# Reshaping a minibinder against YxlF

A methionine in a loop, with tyrosines close beside it, marks the site that this minibinder was modelled on. The target was YxlF, a putative ABC transporter ATP-binding protein from Eubacteriales, and the binder was a helical chain of 76 residues. Every structure and every judgment of binding below came from computation, and none from experiment.

Target sequence: MKTVILENVSKQIHERDVLKNINLSFDKGKIFGLIGPNGAGKTTLMRAMMNMISINSGTIQIFNKEYKKDDNYIYARVGALIEEPAFYPYMTGRQNVEYIRKLRKLPKSVLEETRLLTGLKKAWDKQVKRYSLGMKMRLALGICFMGEPEFLILDEPMNGLDPDGIFTLKELLKKKKEDGVTILISSHLLLELQELADEFIFLKEGEVVKVCENDANIEDVYNEIYKNREKSL

Starting binder: GKEEIINQFIERMNAKLDEIENEEAKDEALDIMLDYLEKLPELLESSPDIDGEELLEEILEEAEEAIDEAKEEFSQ

This is the structural model for those sequences.
Amino acid sequence: MKTVILENVSKQIHERDVLKNINLSFDKGKIFGLIGPNGAGKTTLMRAMMNMISINSGTIQIFNKEYKKDDNYIYARVGALIEEPAFYPYMTGRQNVEYIRKLRKLPKSVLEETRLLTGLKKAWDKQVKRYSLGMKMRLALGICFMGEPEFLILDEPMNGLDPDGIFTLKELLKKKKEDGVTILISSHLLLELQELADEFIFLKEGEVVKVCENDANIEDVYNEIYKNREKSL
Amino acid sequence: GKEEIINQFIERMNAKLDEIENEEAKDEALDIMLDYLEKLPELLESSPDIDGEELLEEILEEAEEAIDEAKEEFSQ
């Protein structure tokens, strides 16, 4: 069963081809590691998958549906952390979460669940403008998990986390996978991805150059794709 | 611009919420604040011929009155 299907997806930004005929499918209940150097198109791909930018051609289906105006079907079932999280900086962590909870019409109990998941403790009631990057990531991750999403799309979610935070996030993602959640995650921390992902997707210059199961040393595969190709050019 | 007006709204509302000691009244006041915050960006865009500071003061007055009414209900 496929949670997400991309067919012939292309995107041009300022006359530069950023995504070039992307074909991908995401099996339910697996963790996919998205790998590629800066500029490979990772964030653009994730933004396109979340309908944050339009595509020039192709189709994107999530839960067997395409995005539709005034239809919250996909958005209600996805948790996304793409690029730098945006908050109201003069509101506290509590207030930012409560705002999202109200917009999504989630039960009041979700507020306390989110507080515990963030691990922010006393910082929960401090204004976000005073948060470190790691505290902002913790808050963003808490919001991302609200409402028990069936698909998680996470762009560099380990940035700013200390080792305990990274361990906690990995354990949480493994548990969500066991519950049948499909997860797409990018990270420059290749060894962390190797411990976590079921499959890898290698992106280069807007193209998917390899999709494989996690059964080989990720650094060896990375070097084969990105460093050996540089020499042959 | 719009970001500064939104931040002013939030700061004024937080000052109002800080005056409230009753936790149930404070929760209701936060709910009211967030209802207005949801509408404010759209109101700013859809009313380009109205001074943003003037619109801000009108919205603040309405929100503060609603909060005051909610506080009275919890003082009974």

The target's loop carried Tyr88, Pro89, Tyr90 and Met91, and an adjoining helical stretch supplied Gln95, Glu98, Tyr99, Lys102 and Leu103. The binder's first helix lay mainly along the loop, while its second helix reached both parts of the site. Each design was made from the best design so far and compared with it. All mutations were in the binder, and residues numbered 88 or higher belong to the target.

## 1. Ile6 and Asn14

Valine in place of Ile6, together with glutamine in place of Asn14, left predicted binding essentially unchanged. Both positions lay in the first helix. The smaller valine still rested against the target's Tyr88, and glutamine, like asparagine, formed hydrogen bonds to Gln95 and the backbone of Tyr90. Each mutation preserved the chemistry of its position, which probably explains the tie. The starting design was retained.

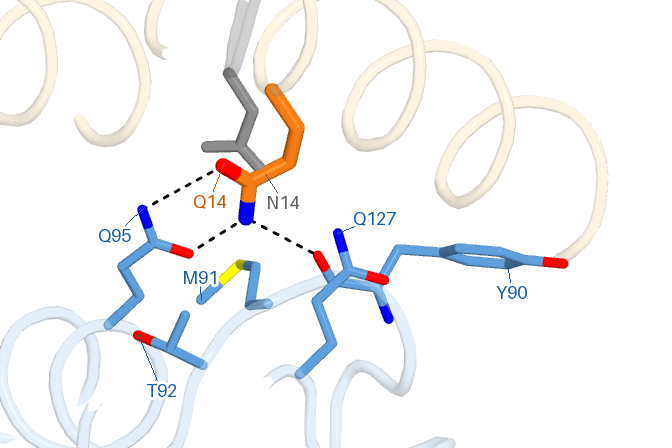
Glutamine in place of Asn14 near the target's Tyr90, Met91 and Gln95, with the old side chain gray, the new one orange and target residues blue. Only one of the repeated predictions is pictured each time, with dashes for its possible hydrogen bonds; some don't hold up in repeat predictions, and the text doesn't count them.

## 2. Glu11

With glutamine in place of Glu11, predicted affinity went up. This first-helix residue lay against the target's Tyr90 before and after, so the contacts alone did not explain the gain. Glutamine has nearly the shape of glutamate without its charge, and a negative group may have been a poor neighbour for the electron-rich aromatic ring. This became the best design so far.

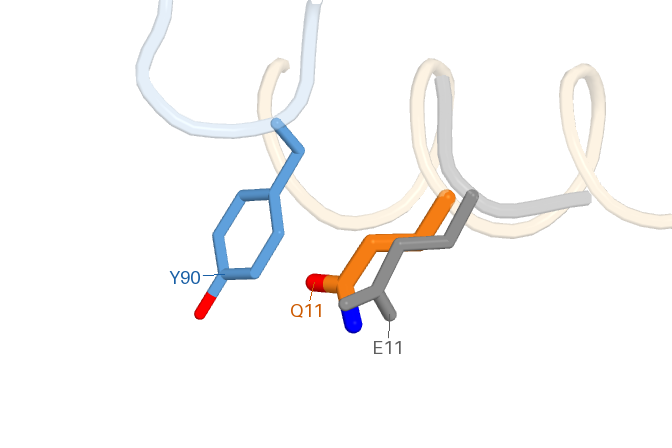
Glutamine in place of Glu11, beside the target's Tyr90.

## 3. Asn7 and Pro41

All told, the design with aspartate in place of Asn7 and asparagine in place of Pro41 was predicted to bind more strongly. Asp7, in the first helix, kept its predecessor's contact with the target's Tyr90. In the second helix, proline had made no steady contact, whereas Asn41 hydrogen-bonded to Tyr88 and Tyr99. The binder's Glu38 also gained a hydrogen bond to Tyr99.

Tyrosine hydroxyls welcome polar partners, and removing a proline can relax a helix. Either could have helped, although the pairing left the credit unassigned. Both mutations were carried forward.

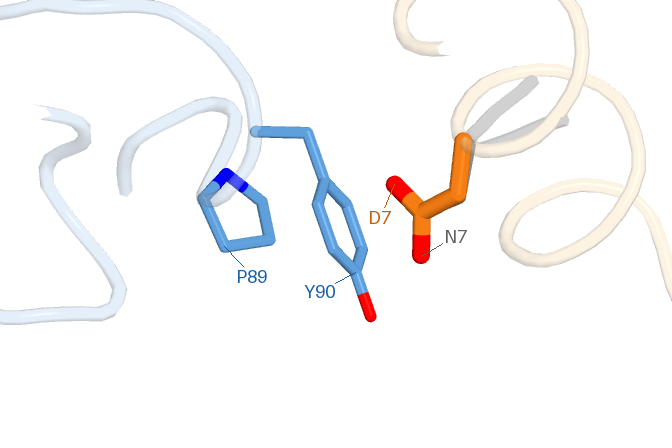
Aspartate in place of Asn7, near the target's Pro89 and Tyr90.

## 4. Leu30 and Glu38

Putting phenylalanine in place of Leu30 and glutamine in place of Glu38, both in the second helix, hurt predicted binding. Leu30 had by now settled against the target's Gln95, and the larger ring touched Glu98 as well. Gln38, however, lost glutamate's hold on Tyr99 and Leu103. The binder's Asp35 also lost its salt bridge to Lys102, Leu37 left Met91, and Asn41 no longer bonded to Tyr99. Such scattered losses suggested that the helix had shifted, and the pair was dropped.

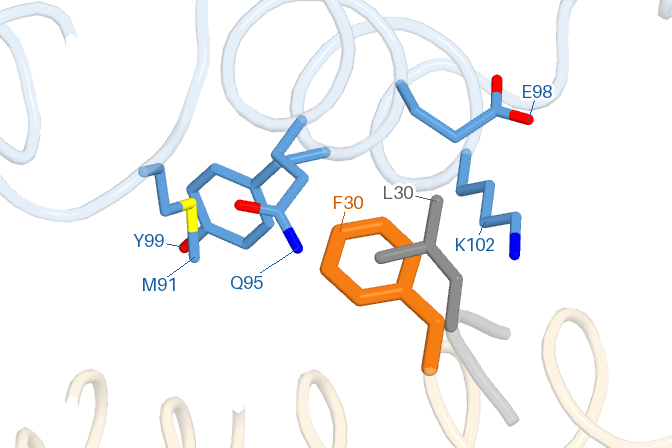
Phenylalanine in place of Leu30, with the target's Gln95, Glu98 and Lys102.

## 5. Ile10 and Leu37

It seemed that tryptophan in place of Ile10, with threonine in place of Leu37, left predicted affinity far lower. The original residues had converged on the target's Tyr88 and Met91 from the first and second helices. Trp10 kept Met91 and reached Gln95 but gave up Tyr88 and Tyr90, while Thr37 touched only Tyr99.

Elsewhere, the binder's Asn14 lost its bond to Gln95, and Asp31 came close to the like-charged Glu98. Extra bulk on one helix apparently could not make up for a smaller side chain on the other. Neither mutation was kept.

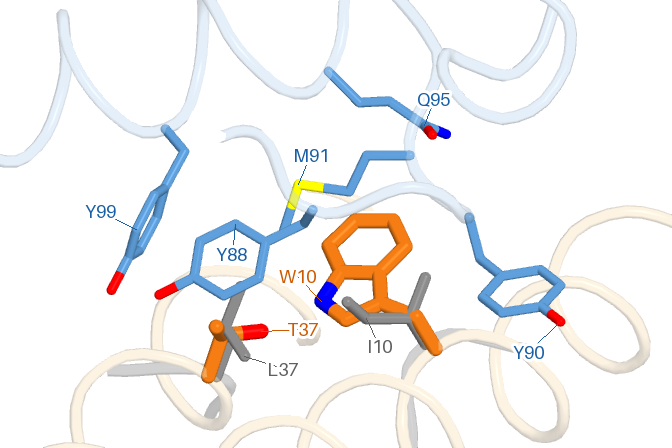
Tryptophan in place of Ile10 and threonine in place of Leu37, among the target's Tyr88, Met91 and Tyr99.

## 6. Leu34 and Leu37

When phenylalanine was introduced in place of Leu34 and methionine in place of Leu37, the prediction was looser binding. On the second helix, Phe34 added the target's Met91 and Gln95 to leucine's contacts with Glu98, Tyr99 and Lys102. Met37 retained Tyr88, Met91 and Tyr99. Yet the binder's Asn41 lost its hydrogen bonds to the tyrosines. The new side chains may have held the helix slightly out of position, so that broader packing came at a cost. Both leucines stayed.

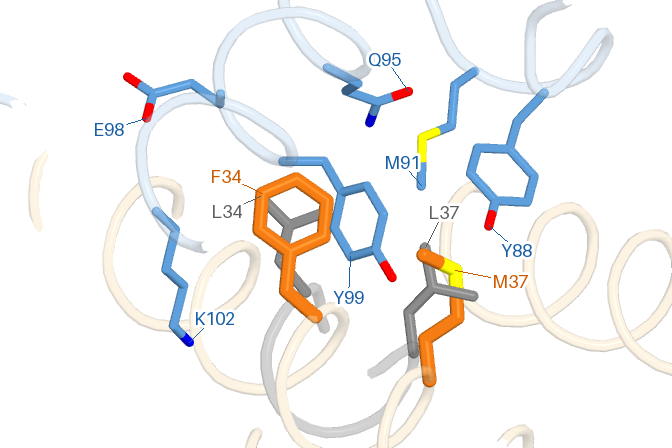
Phenylalanine in place of Leu34 and methionine in place of Leu37, facing the target's Tyr88, Met91, Tyr99 and Lys102.

## 7. Gln11

Arginine in place of Gln11 made no real difference to predicted binding. It lay against the target's Tyr90, as glutamine had. Since neutral and positive side chains fared alike, the earlier gain here plausibly came from removing the negative charge. Gln11 was retained.

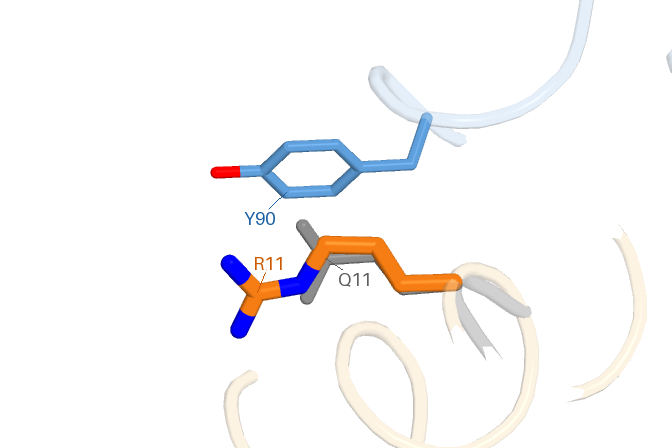
Arginine in place of Gln11, beside the target's Tyr90.

## 8. Asn41

With arginine in place of Asn41, predicted affinity stayed about the same. The long side chain only grazed the target's Tyr88 and Tyr99, where asparagine had formed hydrogen bonds. Those bonds therefore looked dispensable, and their loss was probably not the whole story in design 6. The gain in design 3 may have owed more to removing proline or to adding Asp7. Asn41 stayed.

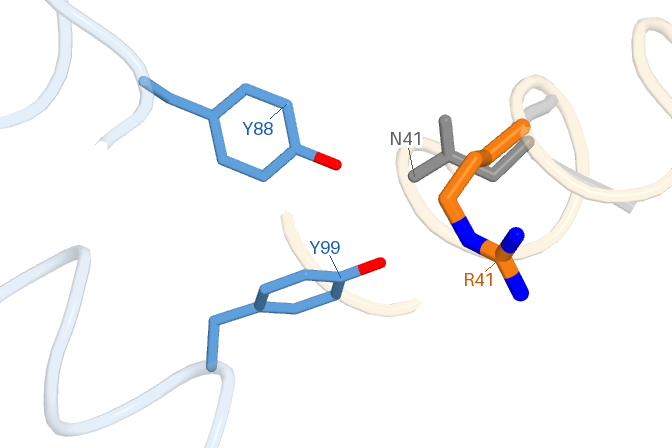
Arginine in place of Asn41, near the target's Tyr88 and Tyr99.

## 9. Asp31

Overall, the design with glutamine in place of Asp31 was predicted to bind no differently. This second-helix aspartate had formed a salt bridge with the target's Lys102. Glutamine instead hydrogen-bonded to both Lys102 and Glu98, and also leaned on the latter. An amide can donate and accept hydrogen bonds, so it suits oppositely charged neighbours, and this presumably offset the lost ion pair. The mutation was not adopted.

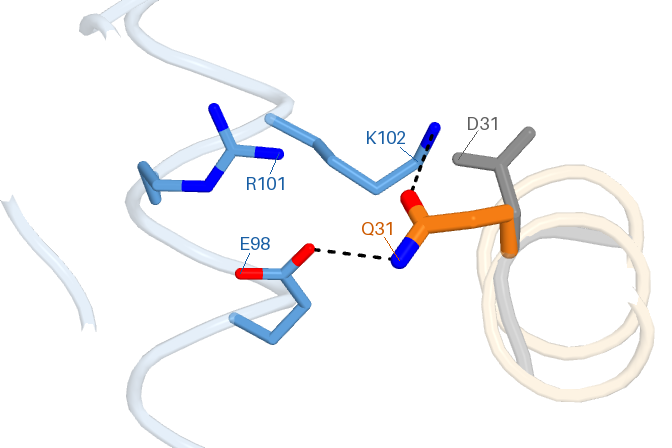
Glutamine in place of Asp31, with the target's Glu98, Arg101 and Lys102.

## 10. Ile10 and Leu37

Combining phenylalanine in place of Ile10 with tryptophan in place of Leu37 badly hurt predicted binding. The complex could not be modelled with confidence, so no new contacts could be assigned. The original side chains had shared the surface around the target's Tyr88 and Met91, and large rings at both positions may simply have overfilled it. The design was set aside.

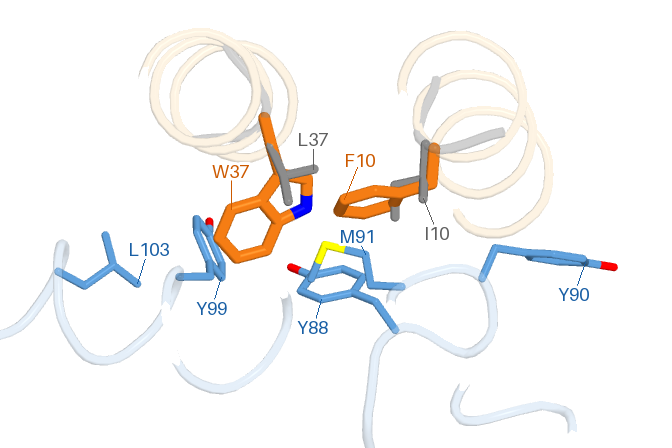
Phenylalanine in place of Ile10 and tryptophan in place of Leu37, laid onto the earlier design's pose beside the target's Tyr88, Met91 and Tyr99.

## 11. Ile10

Leucine in place of Ile10 appeared to leave predicted affinity much lower. It touched the target's Tyr88, Tyr90 and Met91 just as isoleucine had, so the contacts offered no explanation. The two residues are isomers, but isoleucine branches at the beta carbon, next to the backbone, and leucine branches farther out. This position may have been sensitive to where the bulk sat. Ile10 was retained.

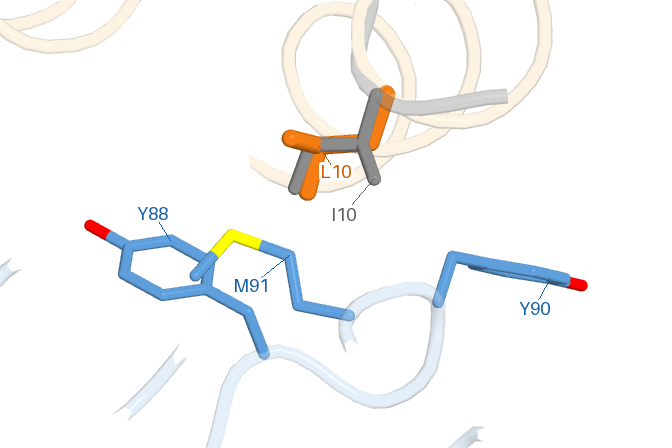
Leucine in place of Ile10, against the target's Tyr88, Tyr90 and Met91.

## 12. Gln11 and Leu30

Introducing methionine in place of Gln11 and phenylalanine in place of Leu30 gave looser binding in the model. Met11 kept the contact with the target's Tyr90, and Phe30 again reached Glu98 as well as Gln95. Farther along the second helix, Leu34 lost Glu98, and Leu37 lost Met91 and Tyr99. The resemblance to design 4 cast suspicion on Phe30 as a wedge, though it was never tried alone. Neither mutation was carried forward.

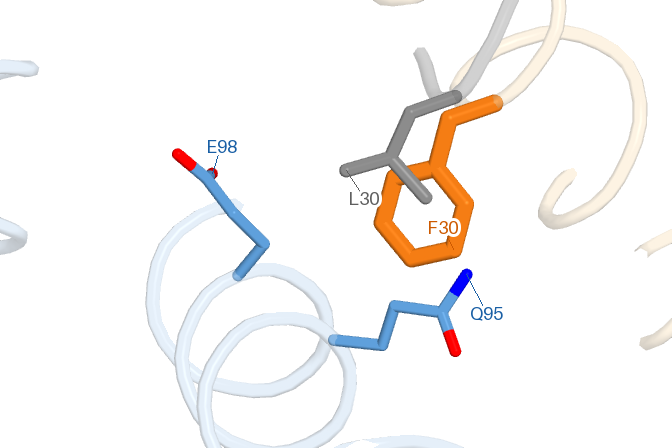
Phenylalanine in place of Leu30, beside the target's Gln95 and Glu98.

## 13. Ile10 and Glu64

Threonine in place of Ile10, together with lysine in place of Glu64, strengthened predicted binding. Thr10 touched only the target's Met91, giving up Tyr88 and Tyr90. Position 64, in the third helix, made no steady contact with either side chain.

The contacts thus did not account for the gain. Threonine is beta-branched like isoleucine but smaller, which fitted the idea that position 10 disliked bulk far from the backbone. The charge reversal at 64 could also have acted indirectly. With both mutations, this became the best design so far.

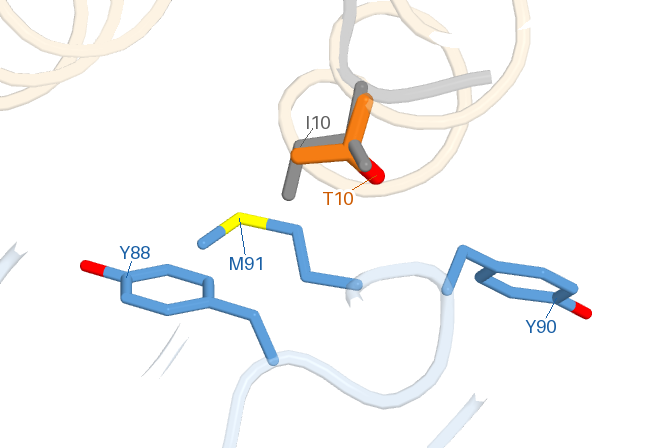
Threonine in place of Ile10, near the target's Tyr88, Tyr90 and Met91.

## 14. Glu38

For glutamine in place of Glu38, predicted affinity held roughly level. The hydrogen bond to the target's Tyr99 disappeared, but the side chain still lay against Tyr99 and Leu103. Its shape seemed to matter more than its charge. This added to the suspicion of Phe30 in design 4, although the surrounding sequence had since changed. Glu38 stayed.

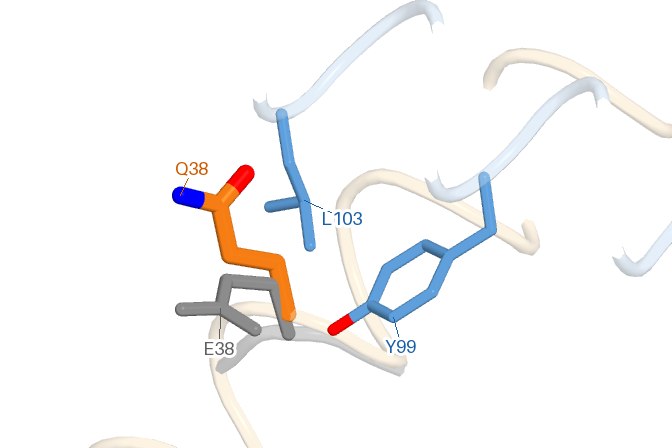
Glutamine in place of Glu38, against the target's Tyr99 and Leu103.

## 15. Glu38 and Glu45

Taken together, glutamine in place of Glu38 and alanine in place of Glu45 gave a design predicted to bind about as well as before. Gln38 again kept the packing against the target's Tyr99 and Leu103 without the hydrogen bond. Farther along the second helix, neither glutamate nor alanine at 45 made steady contact, so trimming it probably changed little. Neither mutation was kept.

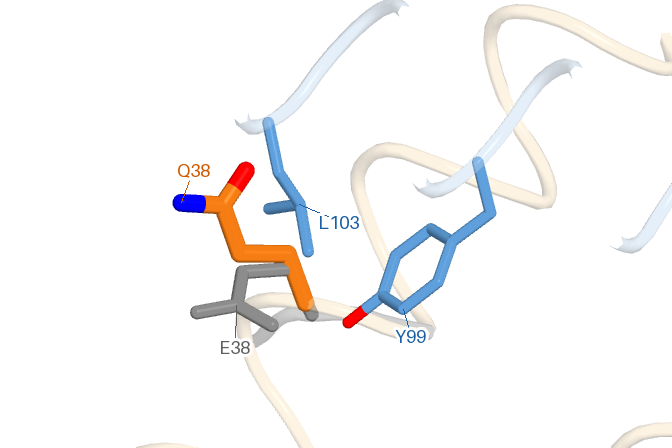
Glutamine in place of Glu38, shown with the target's Tyr99 and Leu103.

## What the predictions favor

Design 13 was the best overall, with a confidently modelled interface and far stronger predicted binding than the start. It carried aspartate in place of Asn7, threonine in place of Ile10, glutamine in place of Glu11, asparagine in place of Pro41 and lysine in place of Glu64.

Final binder: GKEEIIDQFTQRMNAKLDEIENEEAKDEALDIMLDYLEKLNELLESSPDIDGEELLEEILEEAKEAIDEAKEEFSQ

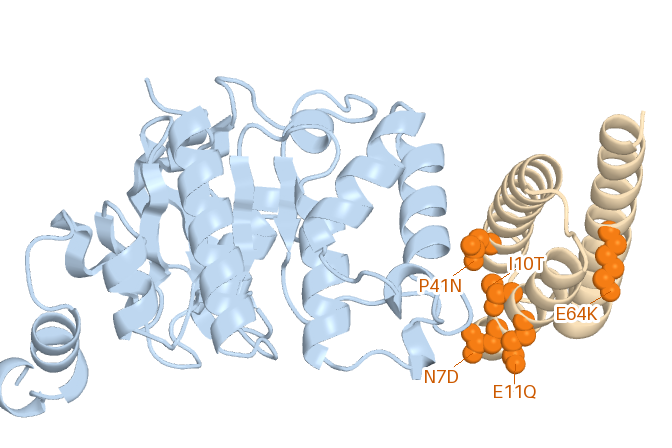
The final complex, with the target pale blue, the binder pale orange and the side chains that differ from the start as orange spheres.

On the binder's first helix, the predictions favored a compact, beta-branched residue at 10 against the target's Met91, and glutamine or arginine over glutamate at 11 beside Tyr90. A small aliphatic residue at 6 and aspartate at 7 covered the loop's tyrosines, while an amide at 14 reached Gln95 and the Tyr90 backbone.

On the second helix, they favored keeping leucines at 30, 34 and 37, which, with Met33, covered the surface from the target's Tyr88 and Met91 to Lys102. Polar residues had more latitude: aspartate or glutamine at 31 and aspartate at 35 faced Lys102, glutamate or glutamine at 38 lay on Tyr99 and Leu103, and asparagine or arginine served at 41.

The things to avoid were leucine at 10 and aromatic rings at 10, 30, 34 or 37. The rings were only tried alongside other mutations, but every design that introduced one was predicted to bind more weakly.